A binder for this site must pair with hydrocarbon side chains scattered among charged ones. The target is a GntR family DNA-binding transcriptional regulator from Pseudomonadota, possibly a single domain of it, and its mostly helical site mixes leucine, isoleucine and tryptophan with glutamate, lysine and arginine. Covering the nonpolar groups risks stripping water from neighbouring charges without giving them new partners.

Target sequence: MQSLAAKLDLTAQAHQAIRDAIMAMDLAPGTPLAQEDLAERLGVSRQPVSHALVLLRREGLVVDRGRKGQMVAPIDPDRLLALYQVRGAIDRLAARLATTRLDMSDTPSKRFQRLIKDGWDACTSGEIDALVKADLAFHQAIHALSGNDEIERTAAGFWPHMVRSMRVVLEDSKGHGAIWREHEEIAEAILSGDPVKAGHLAADHAERTGELTHQRLSRP

Starting binder sequence: MRDDDDDEARREAEESVARSLDRAQKVLDDARRNNGGRLSRGDIRALIFLGNSARRGLEEIARR

Modelled complex:
Amino acid sequence: MQSLAAKLDLTAQAHQAIRDAIMAMDLAPGTPLAQEDLAERLGVSRQPVSHALVLLRREGLVVDRGRKGQMVAPIDPDRLLALYQVRGAIDRLAARLATTRLDMSDTPSKRFQRLIKDGWDACTSGEIDALVKADLAFHQAIHALSGNDEIERTAAGFWPHMVRSMRVVLEDSKGHGAIWREHEEIAEAILSGDPVKAGHLAADHAERTGELTHQRLSRP
Amino acid sequence: MRDDDDDEARREAEESVARSLDRAQKVLDDARRNNGGRLSRGDIRALIFLGNSARRGLEEIARR
């Protein structure tokens, strides 16, 4: 039972499905993106796929191959470093706001405990999917707790780039524990009610992560 | 019996316990110095978080 509004939902659904596949590395950087093939795989016509690819191009996740159509954008280490610098400023604000808006109920404390537990469990397993999921969930929780919807809206633009690069970097790395110790320090500062410290720690974490990621992706 | 991943996981858990307890002691020391030993709501939230982190680390060590 589908209305006329369902056609607009198909563009959004196609956009989300392709975006998720890019983030998961199911569609790897450089993969050709044929509209007909994507439409067949998604069970929709070509028009919602065409519109979805326009959105993905504006987000920097799809680039032109000239006459051969479009492809998943390559990972660009320099652009990624620049995005991490922007994230540093955003995360500083988000952590300060989250700390200032902290509810006196048990809910924020329980949520951080679960996020930290999931992170350490992921470190123990070493599974890349678990590490990526836990890291994303931790930072998105701070963005949500900030109460500033523009933070979440802006972050939606950079998460796909960071998540797929994370999958590459984490595959070559064994130092996951140090990252989760930094997450614990941020959570502690938020929970203790120190907004300046929370902001500083969150910004430093993002900036350091960006520099390390750039170094790892730039090696031969 | 050798297992580099188990040794690393145990070392991480031991370090997590030590860090959590050291930071908890610092919260208590600061409260004594700056607030007559009274724990603020922020102190209580931080101590609960750190205590749970230490407990998790100890449970990981004991699970072996």
């Amino acid at each position: 039972m589908q209305s006329l509004a369902a056609k607009l939902d198909l563009t959004a659904q196609a956009h989300q499905a392709i975006r998720d596949a890019i983030m998961a590395m199911d569609l790897a950087p450089g993969t050709p993106l044929a509209q007909e093939d994507l439409a067949e795989r998604l069970g929709v016509s070509r028009q919602p796929v065409s519109h979805a690819l326009v959105l993905l191009r504006r987000e920097g996740l799809v680039v032109d191959r000239g006459r051969k159509g479009q492809m998943v954008a390559p990972i660009d280490p320099d652009r990624l470093l620049a995005l991490y610098q922007v994230r540093g400023a955003i995360d500083r604000l988000a952590a300060r706001l989250a700390t200032t808006r902290l509810d006196m109920s048990d809910t924020p404390s329980k949520r951080f405990q679960r996020l930290i537990k999931d992170g350490w469990d992921a470190c123990t397993s070493g599974e890349i999917d678990a590490l990526v999921k836990a890291d994303l969930a931790f930072h998105q929780a701070i963005h949500a707790l900030s109460g500033n919807d523009e933070i979440e809206r802006t972050a939606a633009g950079f998460w796909p780039h960071m998540v797929r690069s994370m999958r590459v970097v984490l595959e070559d790395s064994k130092g996951h524990g140090a990252i989760w110790r930094e997450h614990e320090e941020i959570a502690e500062a938020i929970l203790s009610g120190d907004p300046v410290k929370a902001g500083h720690l969150a910004a430093d974490h993002a900036e350091r992560t960006g520099e390390l990621t750039h170094q790892r992706l730039s090696r031969p | 019996m050798r297992d580099d991943d188990d040794d690393e996981a145990r070392r991480e858990a031991e370090e997590s316990v030590a860090r959590s307890l050291d930071r908890a002691q610092k919260v208590l020391d600061d409260a004594r110095r700056n607030n007559g030993g009274r724990l603020s709501r922020g102190d209580i939230r931080a101590l609960i978080f750190l205590g749970n982190s230490a407990r998790r680390g100890l449970e990981e060590i004991a699970r072996r």

All structures and binding outcomes here come from computation, and none has been measured. Every swap is made in the 64-residue minibinder, and every residue numbered above 100 belongs to the target.

## Round 1

Ser53His, Arg56Ser and Glu60His together decrease predicted affinity sharply. The original residues, on binder helix 2, only graze the target: Ser53 at Glu184, Arg56 at Ile116 and Lys117, and Glu60 at Thr124. The variant has no reliable binding pose, and such light contacts do not explain the loss. The starting design is kept.

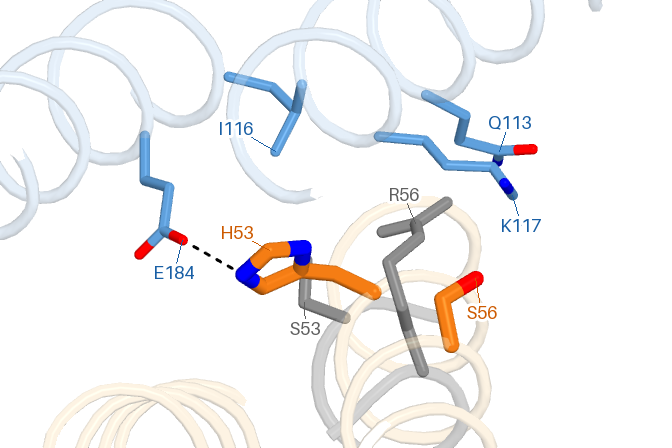
Ser53His and Arg56Ser, with old side chains in gray, new ones in orange, and target Gln113, Ile116, Lys117 and Glu184 in blue. Dashes in these pictures mark polar contacts in a single prediction; the discussion ignores those that don't recur across predictions.

## Round 2

With Arg41Glu, Asn52Ala and Arg56Tyr, predicted affinity is essentially unchanged. Position 41 still rests on target Met104, while Ala52 touches Gln113 without asparagine's hydrogen bond. Tyr56 lies against Lys117 and Trp120 and hydrogen-bonds to Asp121. Gains and losses may cancel, and the swaps are not retained.

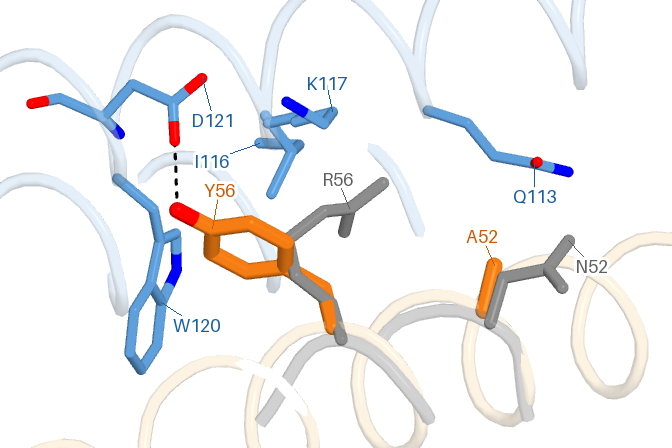
Arg56Tyr and Asn52Ala beside target Gln113, Lys117, Trp120 and Asp121.

## Round 3

Ala9Leu, Ser16Asn and Ser20Ala, all on binder helix 1, produce a large increase in predicted affinity. Leu9 just reaches target Thr124, where alanine had no steady partner. Position 16 trades a faint contact with Glu184 for packing against Trp120, and position 20 stays out of steady contact.

On helix 2, Ser53 gains a hydrogen bond to Glu184 and Phe49 leaves Phe112, suggesting that the binder settles differently. No single swap can be credited. All three are carried forward in the best design so far.

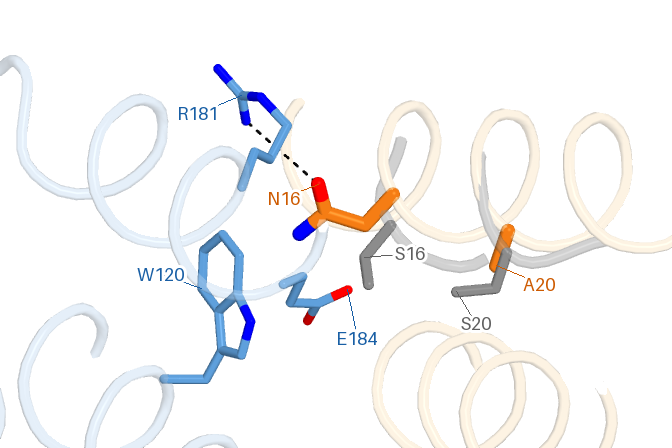
Ser16Asn and Ser20Ala with target Trp120, Arg181 and Glu184.

## Round 4

Combining Asn16Leu, Arg19Tyr and Gly42Asn greatly decreases predicted affinity. Previously Asn16 lay against target Trp120, Arg19 lay against Arg181, and Gly42 brushed Leu191 and Ser192. Although the set removes an arginine from beside a like charge, the binder can no longer be placed with confidence, and the cause is unresolved.

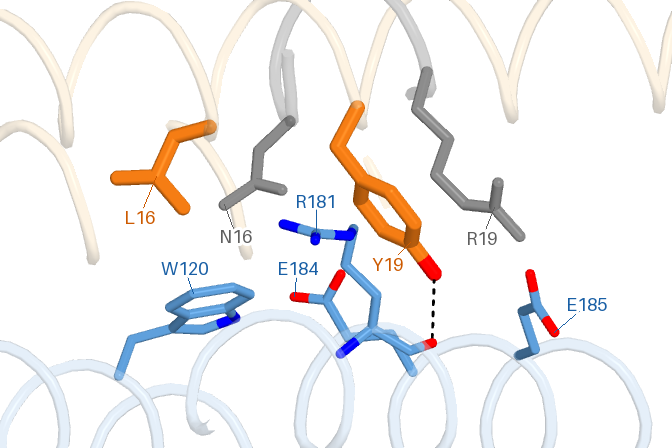
Arg19Tyr and Asn16Leu near target Trp120, Arg181, Glu184 and Glu185.

## Round 5

Ser53Ile alone decreases predicted affinity. Serine's hydrogen bond to target Glu184 gives way to simple packing, while binder Phe49 picks up Phe112 and Gln113. The likely cost is that a carboxylate loses a hydroxyl partner and faces hydrocarbon instead.

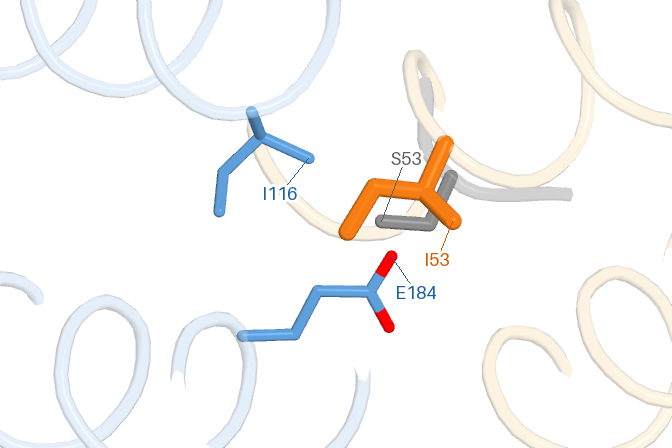
Ser53Ile with target Ile116 and Glu184.

## Round 6

After Arg45Val, predicted affinity decreases steeply. Arg45, on helix 2, lies across target Leu102 and Leu191 and hydrogen-bonds to the Leu191 backbone. Valine has neither that reach nor a side-chain donor, which may be why no dependable pose emerges.

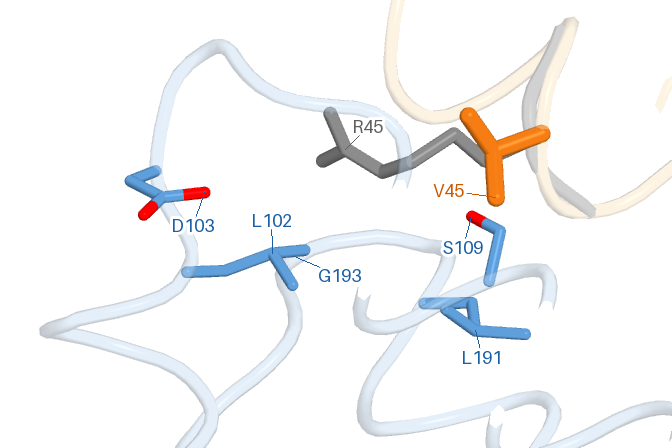
Arg45Val laid onto the earlier design's pose, near target Leu102, Asp103 and Leu191.

## Round 7

Ser53Val brings a large decrease in predicted affinity. Like isoleucine, valine touches target Glu184 without hydrogen-bonding to it, and Phe49 regains Phe112. Binder Arg56 also loses its salt bridge to Glu184. Depriving the carboxylate of both partners could explain why this swap costs more than Ser53Ile.

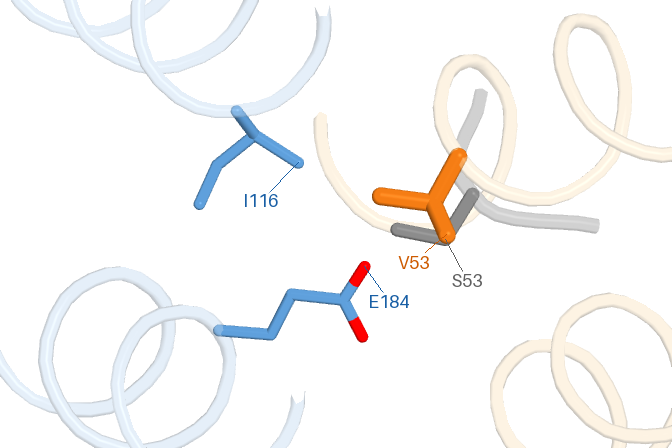
Ser53Val beside target Ile116 and Glu184.

## Round 8

When Gly42Leu, Arg45His and Glu60Ser are introduced, predicted affinity decreases greatly, and the binding pose becomes uncertain. Gly42 and Glu60 made only glancing contacts, whereas Arg45 spanned target Leu102 and Leu191. Histidine may be too short to replace it, or Leu42 may crowd Leu191 and Ser192, but these effects cannot be separated.

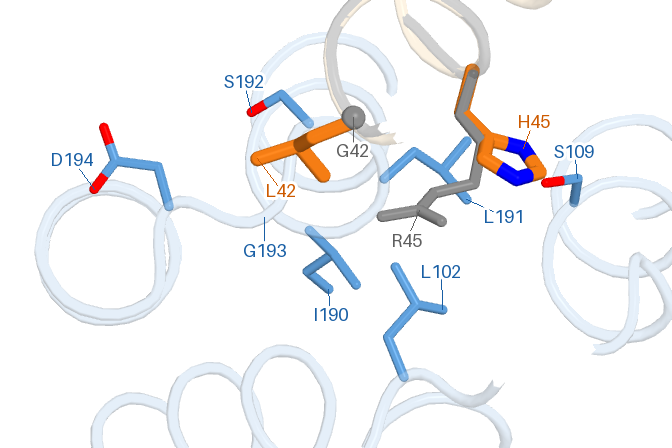
Arg45His and Gly42Leu overlaid on the earlier design's pose, with target Leu102, Leu191 and Ser192.

## Round 9

Arg45Ile sharply decreases predicted affinity and leaves no trustworthy pose. Isoleucine is chemically compatible with target Leu102 and Leu191, yet it fares much as valine does. Nonpolar character therefore seems insufficient without arginine's length and its ability to bond to the target backbone.

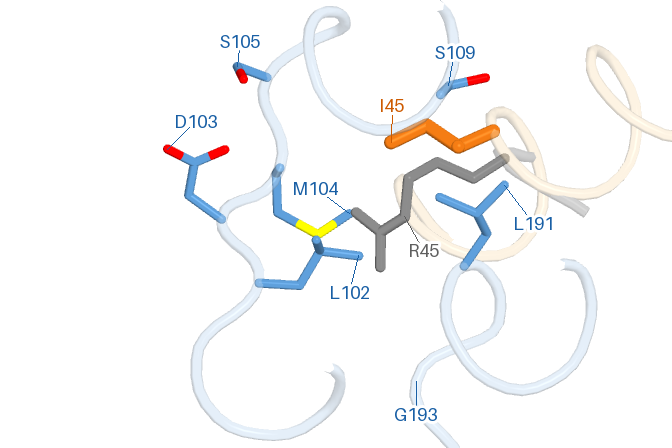
Arg45Ile among target Leu102, Met104, Ser105 and Leu191.

## Round 10

With Ser53Leu, predicted affinity decreases. Leucine contacts target Ile116 as well as Glu184, and Phe49 again meets Phe112, but serine's hydrogen bond is gone. All three aliphatic replacements share that loss, suggesting that added packing does not repay it.

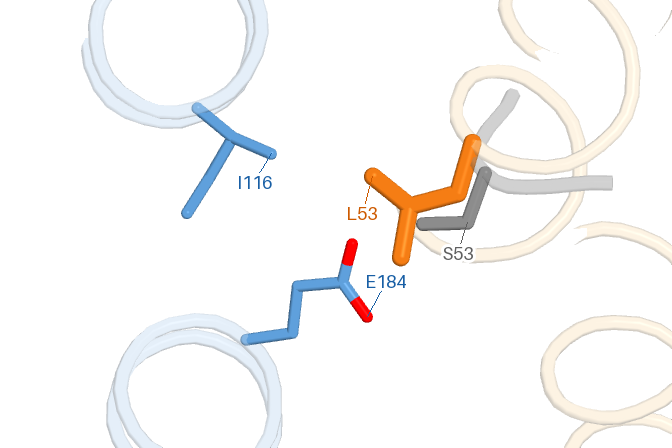
Ser53Leu next to target Ile116 and Glu184.

## Round 11

Phe49Trp causes a steep decrease in predicted affinity. Phe49, on helix 2, nestles among target Ile116, Ala187 and Leu191, with Glu184 and Glu188 alongside. The tryptophan variant cannot be positioned reliably, plausibly because its fused rings are too large for this space.

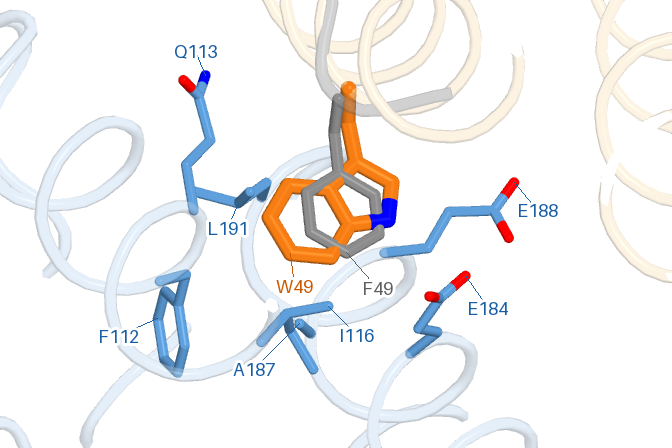
Phe49Trp amid target Ile116, Glu184, Ala187, Glu188 and Leu191.

## Round 12

Asn52Phe increases predicted affinity. Asparagine hydrogen-bonded to target Gln113, whereas phenylalanine spreads over Gln113, Ile116 and Lys117. The ring probably suits the surface formed by isoleucine and the methylene groups of its polar neighbours.

Elsewhere, Leu9 settles onto Thr124, Arg45 loses its bond to the Leu191 backbone but has one to that of Ser105, and Arg56 gives up its Lys117 contact and Glu184 salt bridge. Phe52 joins the best design so far.

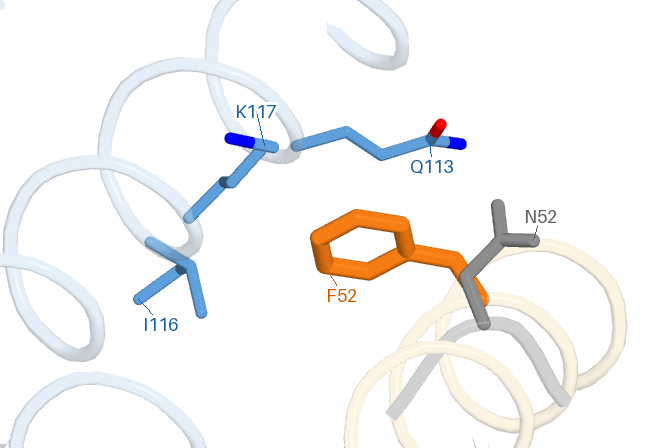
Asn52Phe with target Gln113, Ile116 and Lys117.

## Round 13

Together, Phe49Leu, Leu50Phe and Ser53Gln decrease predicted affinity by a wide margin. Leu49 keeps target Ala187, Glu188 and Leu191 but misses Ile116 and Glu184, and Phe52 also loses Ile116. Position 50 still touches Glu188, Gln53 preserves a hydrogen bond to Glu184, and Arg45 recovers its bond to Leu191. Uncovering Ile116 is a plausible cause, although no swap is isolated.

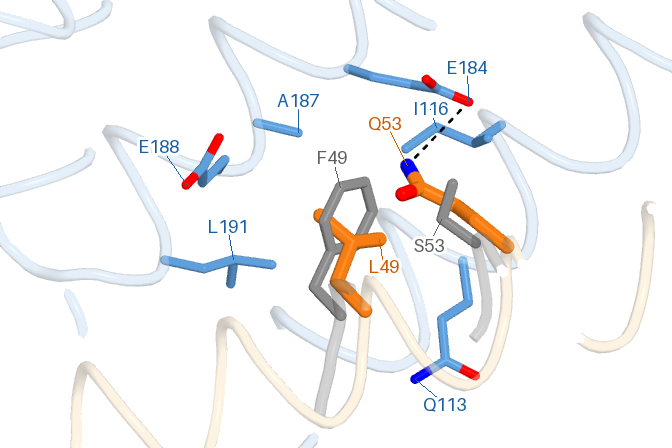
Phe49Leu and Ser53Gln near target Ile116, Glu184, Ala187 and Leu191.

## Round 14

Under Glu8Asp, Arg23Leu and Phe52Asn, predicted affinity decreases sharply, with no convincing pose. Glu8 had no steady contact, Arg23 on helix 1 formed a salt bridge with target Glu188, and Phe52 covered Gln113, Ile116 and Lys117. Earlier designs hold a pose with Asn52, so removing the salt bridge may contribute, though it is not tested alone.

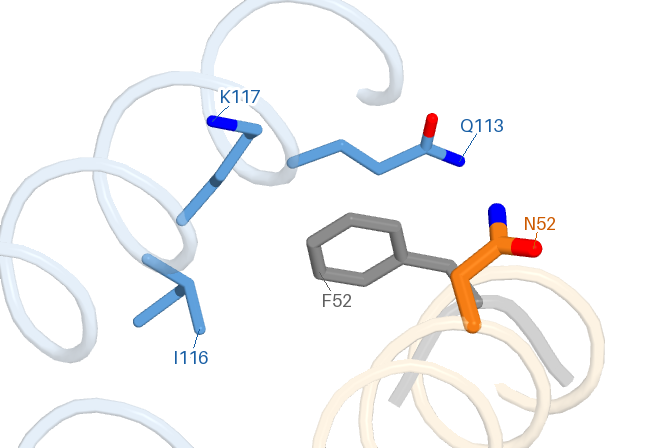
Phe52Asn beside target Gln113, Ile116 and Lys117.

## Round 15

Glu12Phe, Arg45Lys and Phe52Lys lead to a large decrease in predicted affinity, and the complex is poorly defined. Glu12 had rested on target Trp120 and paired with Arg181, a salt bridge that phenylalanine cannot form. Lys45 retains arginine's charge without its broad guanidinium group, and Lys52 would put a positive charge near Lys117. Any of these could matter.

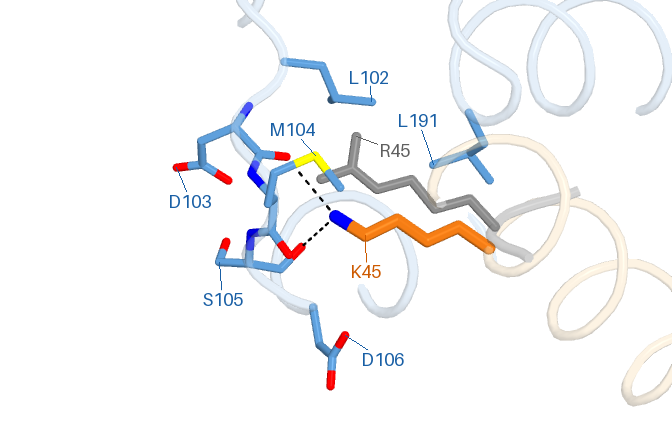
Arg45Lys with target Leu102, Ser105, Asp106 and Leu191.

## Round 16

Leu50Tyr greatly decreases predicted affinity. Both side chains lie against target Glu188, but the surrounding contacts shift: binder Arg23 gains a salt bridge to Glu185, Arg41 bonds to the Met104 backbone, and Ser53 loses its hydrogen bond to Glu184. The bulkier ring may displace helix 2 enough to break that bond.

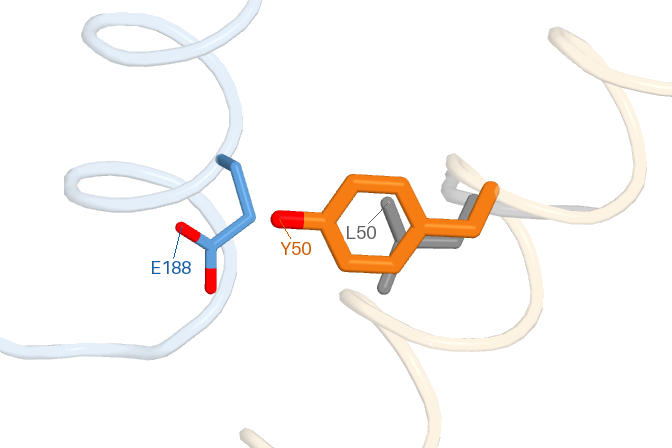
Leu50Tyr next to target Glu188.

## Round 17

Following Phe49His, predicted affinity decreases steeply, and no pose is well supported. Histidine is smaller and more polar than phenylalanine, and probably a poor partner for target Ile116, Ala187 and Leu191. Taken with the tryptophan result, this suggests that aromaticity alone is not enough.

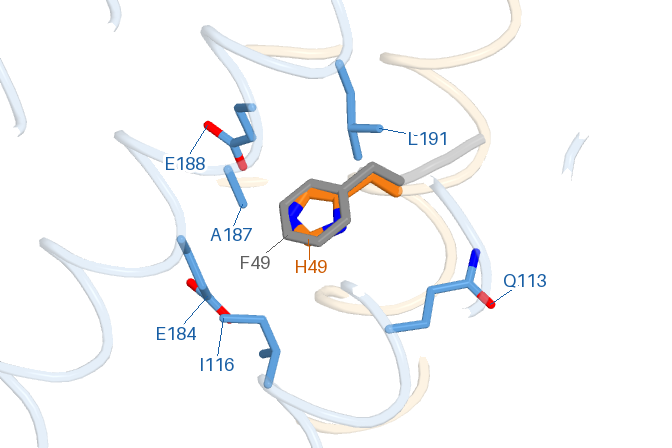
Phe49His among target Ile116, Glu184, Ala187, Glu188 and Leu191.

## Round 18

Arg45Leu, Ile48Leu and Phe52Val sharply decrease predicted affinity, leaving the binder's placement in doubt. Ile48 only skimmed target Ser109 and Gln113. The other swaps remove Arg45's donor to the Ser105 backbone and the ring over Ile116, which seem likelier causes, although their shares are unknown.

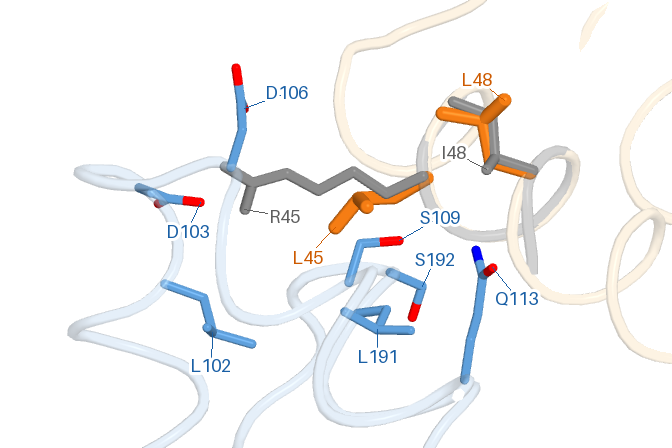
Arg45Leu and Ile48Leu laid onto the earlier design's pose, near target Leu102, Ser109, Gln113 and Leu191.

## What the predictions favor

The best design overall comes from round 12 and carries Ala9Leu, Ser16Asn, Ser20Ala and Asn52Phe. Its predicted affinity is far above that of the start, and its interface is modelled with confidence.

Final binder sequence: MRDDDDDELRREAEENVARALDRAQKVLDDARRNNGGRLSRGDIRALIFLGFSARRGLEEIARR

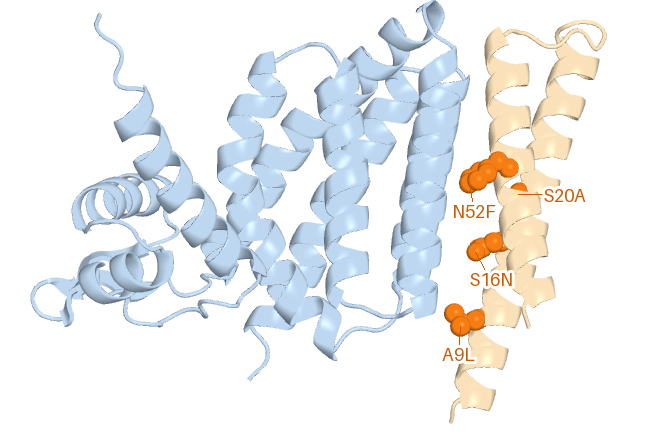
The final complex, with the target pale blue, the binder pale orange, and side chains that differ from the start as orange spheres.

The predictions favor an interface centred on binder helix 2. Phenylalanine suits both position 49, among target Ile116, Ala187 and Leu191, and position 52, across Gln113, Ile116 and Lys117. Position 45 prefers arginine, which can span Leu102 and Leu191 while bonding to backbone. Position 53 does best with a small hydroxyl donor to Glu184, and position 50 with leucine against Glu188.

Helix 1 adds Leu9 against Thr124, Asn16 against Trp120, and salt bridges from Glu12 to Arg181 and Arg23 to Glu188, although the evidence for these comes only from combined swaps. The predictions disfavor aliphatic side chains at 45 or 53, a larger or more polar ring at 49, and tyrosine at 50. Added nonpolar surface appears to help where it meets the target's hydrocarbon, provided that Glu184 and the backbone near Arg45 keep their hydrogen-bonding partners.